Researcher: The target is a bacterial SpoU-type tRNA/rRNA methyltransferase domain protein, with this sequence: MKQLRGKSIKKYFKNQEKRSHDIILILENIQYAKNVANIFRTAESAGVSKIFLTGISQRPPFGKGLKKVSRNSENKINYEYAEKTLDILPKIREEGYHIIAIELADHNVLLPNLKEYLNDKPKVCFIAGNEDSGVNRTTLGECDIAVTIPMYGKNPSLNVNISVGIVLFSF

The starting minibinder is: SEEAAVDNLEARFDAYQGLRDIGWTEDEALAALKGTKEQQARHKRRFRILEKVKGDPDAFQAALVAIVRQ

A model of the two together, with the target as the first chain:
């Protein structure tokens, strides 16, 4: 077994299978800037092509402390701000994206079934919502479906960045 | 880069820990986070190492780097 270094690391990942899906992410009303910065790092690592920041979500550039959290991923991934999620969803849908809320909702696909659900959906937009209130009710009404992470603990609580990571690495 | 590989490993470990925290078994969490059975076995060992040291930020970072360098 040989350690990957420098150019070998880059060559190794260049030879990895590319993502089969075009993935974009909407961060709707994320209250804490640290969560936004964490999600940028996670999304870049997972091969997300673009992030939309809506409402109160802090947009880059990040300050020094938050650049450490994001590992400067905001320089490697496209992003755009809009005041309201509903203002951008029509164009995203027109561009062919299937729109999926990351939520505990009754109209859902459970996380273990997400990969199969996406087999015929080459373009997917995930929406992550506010840490306390989730995805806005009106935004949720415009989504095609929710992906729901089954929870089995007494007091299940997932940070929004962790939820995003779980979803993005599941397929 | 080594930094990108460390970031990817850490993000995958955080996702794994999230599933474990909400009651998924090791095997369920590994299966849900896409990979071959060989990759799952490798991740299981690596994640057990990371779990052991996650309470010490310096040891945790060193473990991430050491795993990436293997």
């Amino acid at each position: 077994m040989k350690q990957l270094r420098g150019k070998s690391i880059k060559k190794y990942f260049k030879n990895q299978e590319k993502r089969s899906h075009d993935i974009i992410l909407i961060l709707e009303n994320i209250q804490y800037a640290k969560n936004v910065a964490n999600i940028f790092r996670t999304a870049e690592s997972a091969g997300v092509s673009k992030i939309f920041l809506t409402g109160i979500s802090q947009r880059p550039p990040f300050g020094k402390g938050l650049k450490k959290v994001s590992r400067n991923s905001e320089n490697k991934i496209n992003y755009e701000y809009a005041e309201k999620t509903l203002d951008i969803l029509p164009k995203i849908r027109e561009e062919g994206y299937h729109i999926i809320a990351i939520e505990l909702a009754d109209h859902n696909v459970l996380l273990p079934n997400l990969k199969e659900y996406l087999n015929d959906k080459p373009k997917v937009c995930f929406i992550a919502g506010n840490e306390d209130s989730g995805v806005n009710r009106t935004t949720l009404g415009e989504c095609d479906i929710a992906v729901t992470i089954p929870m089995y603990g007494k007091n299940p609580s997932l940070n929004v960045n962790i939820s995003v990571g779980i979803v993005l690495f599941s397929f | 880069s080594e930094e990108a590989a460390v970031d990817n490993l850490e993000a995958r470990f955080d996702a794994y820990q999230g599933l474990r925290d909400i009651g998924w078994t090791e095997d369920e969490a590994l299966a849900a986070l896409k990979g071959t059975k060989e990759q799952q076995a490798r991740h299981k060992r690596r994640f057990r190492i990371l779990e052991k040291v996650k309470g010490d930020p310096d040891a945790f970072q060193a473990a991430l780097v050491a795993i990436v360098r293997q």

Modeller: All structures and binding outcomes here are predictions, with no experimental measurements behind them.

Researcher: With D to E at position 14, in helix 1, would the binder hold the target more firmly?

Modeller: Yes, much more firmly, the predictions say, and this becomes the baseline. Both acids form a salt bridge with target R41, but glutamate's extra reach may suit it better. Meanwhile, binder E10 lets go of R41, and binder L33 settles against target I166.

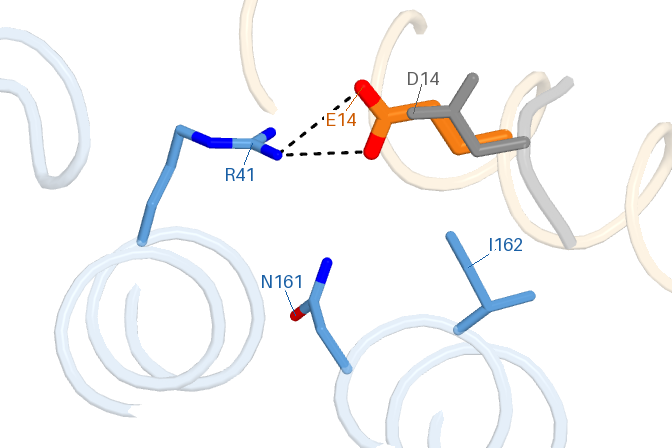
D to E at position 14 near target R41, N161 and I162, with the old side chain gray, the new orange and target residues blue. These views use one predicted model apiece and draw its polar contacts as dashes; the text goes by what most predictions agree on, which may be fewer bonds.

Researcher: Is A to I at position 32, in helix 2, affinity-enhancing, affinity-reducing or neutral?

Modeller: Affinity-enhancing, by prediction, so it carries forward. Alanine only grazes target L111, F169 and S170, whereas isoleucine rests against L111, P112 and S170. Filling that largely nonpolar space seems to outweigh losing binder L33's contact with target I166 and binder K34's backbone hydrogen bond to target F169.

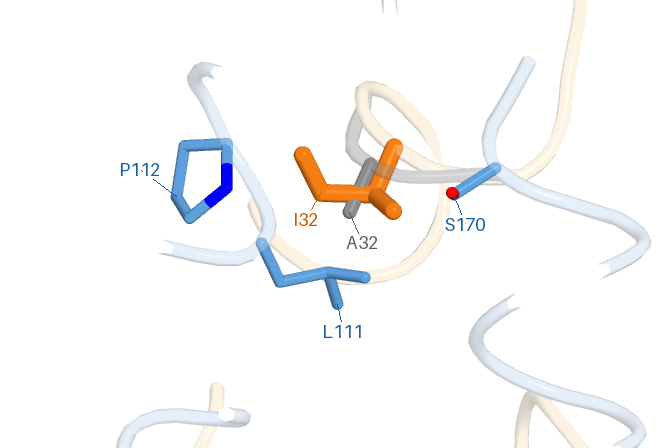
A to I at position 32, with target L111, P112 and S170.

Researcher: Could A to L at position 11, in helix 1, boost binding?

Modeller: No, predicted binding falls sharply, so the baseline stands. Alanine lies against target F169, and the leucine variant finds no reliable placement. The helix may sit too close there for a bulkier side chain.

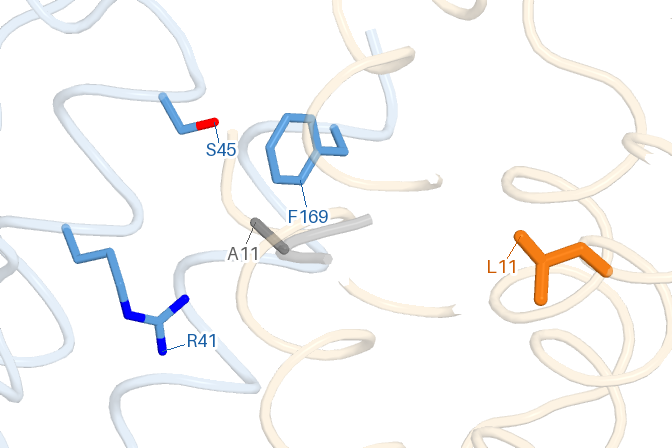
A to L at position 11, overlaid on the earlier pose, with target R41, S45 and F169.

Researcher: Does combining A to L at position 11 with W to Y at loop position 24 make a poorer binder?

Modeller: Yes, a far poorer one in the predictions, and neither is kept. Leucine touches target R41 and F169, but the binder shifts. Binder D7 and E10 now pair with R41 while E14 loses it. Tyrosine keeps tryptophan's contacts with target P150 and Y152 but loses L111 and P112. Leucine is damaging alone, so this round says little about tyrosine.

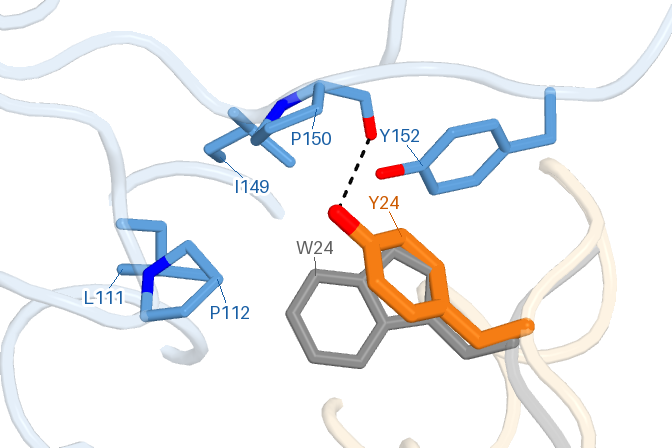
W to Y at position 24, with target L111, P112, I149, P150 and Y152.

Researcher: Would E to Q at position 10, in helix 1, give a firmer hold?

Modeller: No, the modelled hold is weaker, and glutamate stays. Its salt bridge with target R71 becomes a hydrogen bond, suggesting that the charge matters. Binder D7 also ends up near the like-charged target E44, and binder N8 loses its hydrogen bond to the backbone of target S45.

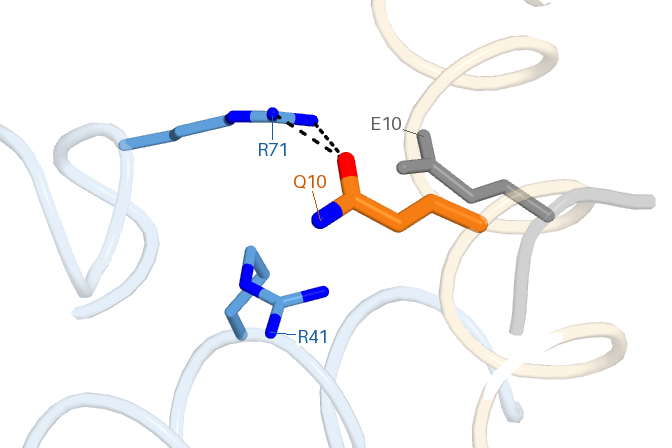
E to Q at position 10, with target R41 and R71.

Researcher: How would you classify L to M at position 19, in helix 1?

Modeller: Strongly affinity-reducing, by prediction, so leucine stays. It nestles against target I166, while the methionine variant yields no dependable complex. Both are hydrophobic, so leucine's branched shape may be what matters.

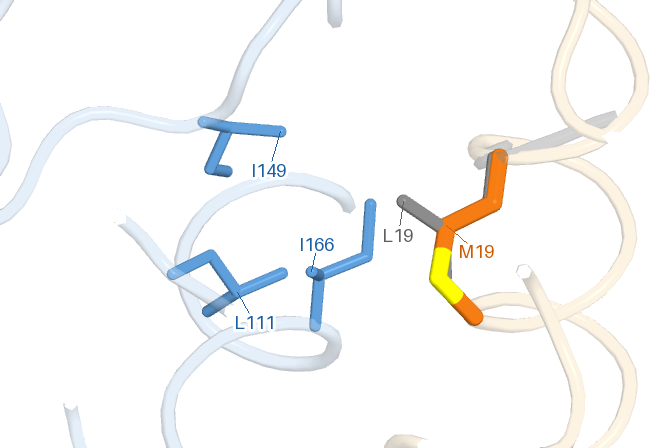
L to M at position 19, overlaid on the earlier pose, with target L111, I149 and I166.

Researcher: Could R to V at position 42, in helix 3, strengthen binding?

Modeller: No, predicted binding stays level, and the baseline holds. Neither residue touches the target consistently. Binder N8 again loses its bond to target S45, so that bond seems dispensable.

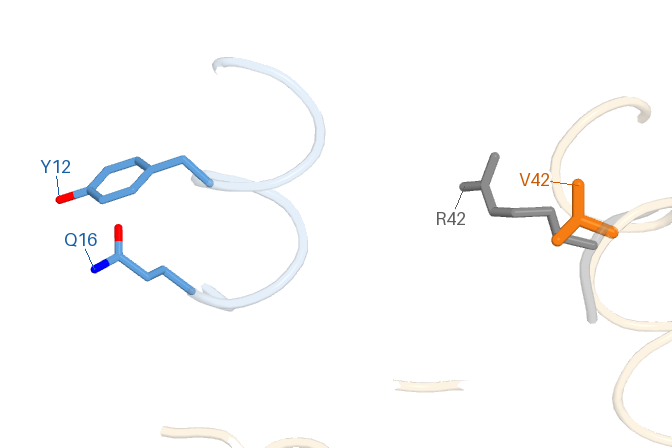
R to V at position 42, with target Y12 and Q16.

Researcher: Do W to Y at position 24 and K to F at position 34, both in loops, make a poorer binder?

Modeller: No, a better one is predicted, and both join the baseline. Tyrosine again gives up target L111 and P112, but still lies against P150 and Y152 and hydrogen-bonds to the P150 backbone. Lysine only brushes target F169, and phenylalanine has no lasting contact. These contacts do not explain the gain, and neither substitution can be credited alone.

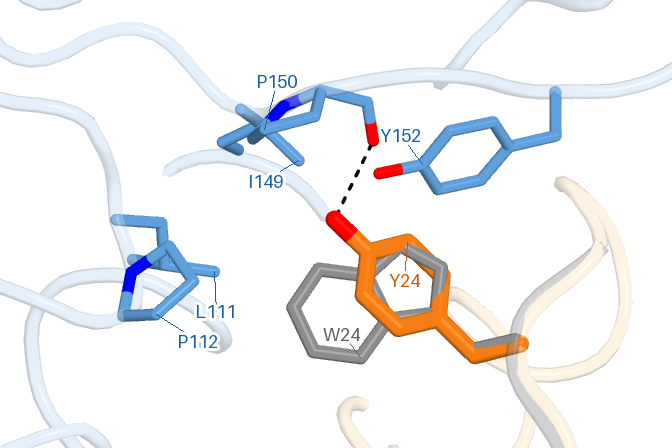
W to Y at position 24, with target L111, P112, I149, P150 and Y152.

Researcher: Would Q to D at position 39, in helix 3, tighten the hold?

Modeller: No, the computed hold is about as firm, so glutamine stays. The binder shifts, but neither the amide nor the acid finds a steady partner on the target.

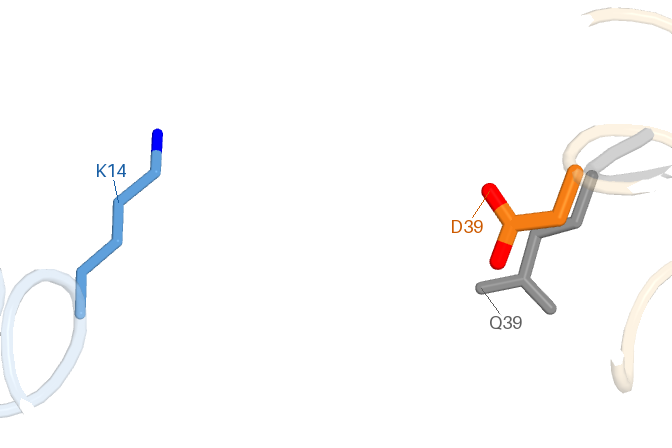
Q to D at position 39, with target K14.

Researcher: How does E to K at position 2, at the start of helix 1, classify?

Modeller: Neutral in the predictions, and it is not kept. Neither residue engages the target steadily, which probably makes the charge reversal harmless.

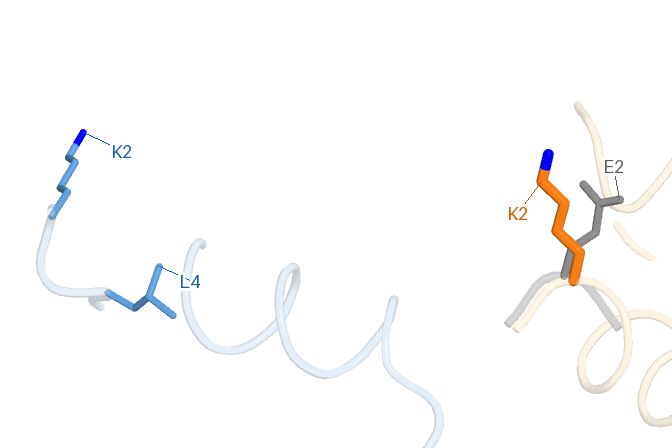
E to K at position 2, with target K2 and L4.

Researcher: Could E to Q at position 38, in helix 3, improve affinity?

Modeller: No, it is expected to stay level, leaving the baseline unchanged. Unlike binder E10, this glutamate has no persistent salt bridge with the target to lose, and glutamine adds no contact.

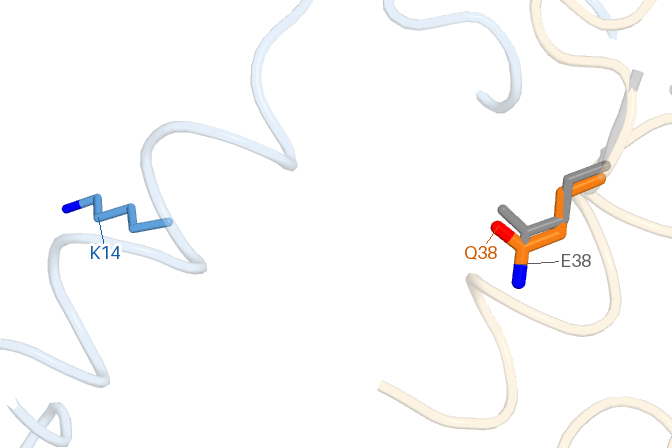
E to Q at position 38, with target K14.

Researcher: Is the binder poorer with Q to R at position 39 and R to Q at position 46, both in helix 3?

Modeller: No, it is predicted to be equivalent, and neither carries forward. Both positions lack stable target contacts before and after. The binder shifts and its R12 gains a salt bridge with target E17, without evident benefit.

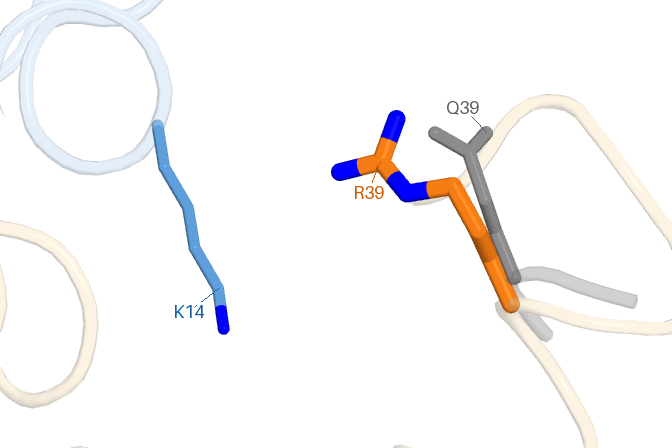
Q to R at position 39, with target K14.

Researcher: Would R to W at position 46 make the grip firmer?

Modeller: No, the modelled grip is much the same, so arginine stays. Tryptophan reaches target F13, where arginine has no steady contact, but this aromatic pairing may be too peripheral to matter.

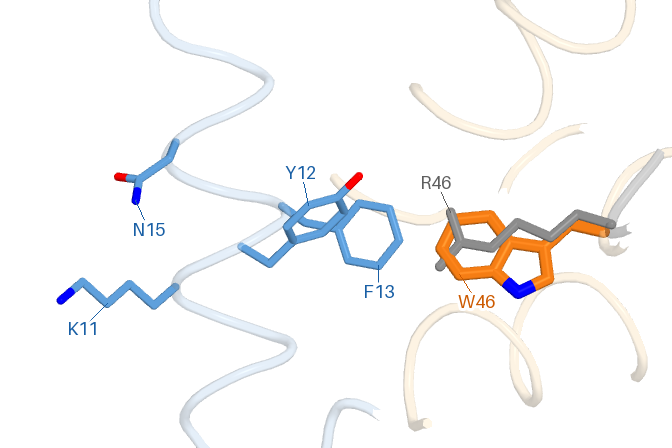
R to W at position 46, with target K11, Y12, F13 and N15.

Researcher: Is H to N at position 43, in helix 3, enhancing, reducing or neutral?

Modeller: Neutral for predicted affinity, and histidine stays. Neither polar side chain holds on to any target residue.

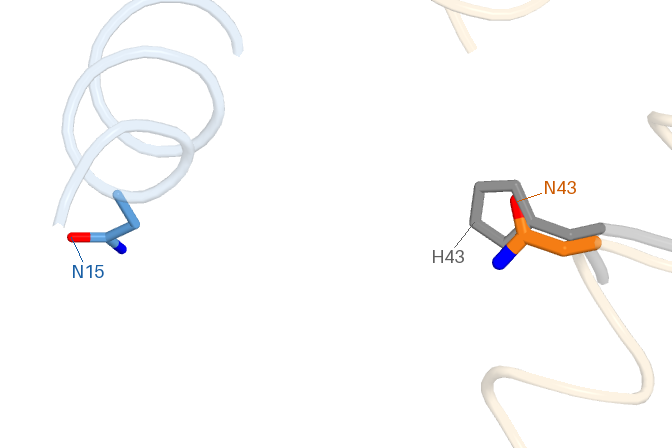
H to N at position 43, with target N15.

Researcher: Could K to V at loop position 54, with F to M at position 60 in helix 4, boost binding?

Modeller: No, computed binding stays level, as does the baseline. Both positions lie away from the target, whichever residues they carry.

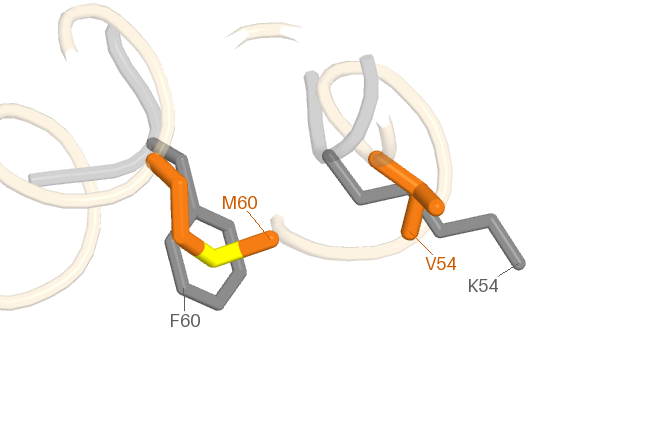
K to V at position 54 and F to M at position 60, with no target residue close enough to draw.

Researcher: Does I to V at position 22, in helix 1, make a poorer binder?

Modeller: No, an equivalent one is predicted, and isoleucine stays. Both branched residues sit against target M151, P156 and L158 and share a backbone hydrogen bond with target Y152, so the extra carbon appears unnecessary.

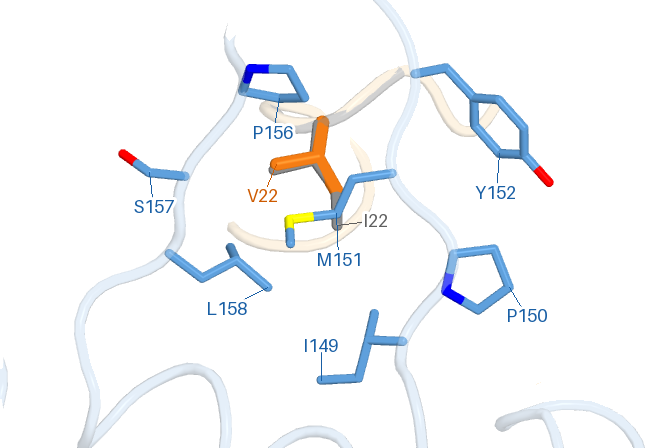
I to V at position 22, with target I149, P150, M151, Y152, P156, S157 and L158.

Researcher: Which design is best overall?

Modeller: The one carrying E14, Y24, I32 and F34, predicted to bind far better than the start, with a confidently modelled interface: SEEAAVDNLEARFEAYQGLRDIGYTEDEALAILFGTKEQQARHKRRFRILEKVKGDPDAFQAALVAIVRQ

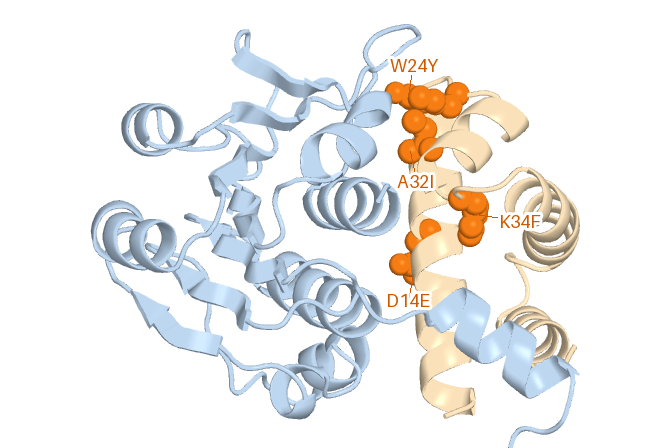
The final complex, with the target pale blue, the binder pale orange and side chains that differ from the start as orange spheres.

Researcher: What does this target want from a binder?

Modeller: The predictions favor acids facing its arginines: binder E14 for target R41, and binder D7 and E10 for target R71. They also favor closely fitted nonpolar side chains: small alanines at binder positions 11 and 15 against target F169 and I166, leucine at 19 against I166, and isoleucine at 32 against L111 and S170.

The target's loop from P150 to L158 takes isoleucine or valine at binder position 22 and an aromatic hydrogen-bond donor at 24, where tyrosine is favored in combination with F34. The substitutions tried in helix 3 and at positions 2, 54 and 60 make little predicted difference. The predictions argue against leucine's bulk at 11, methionine at 19 and removing the charge at 10.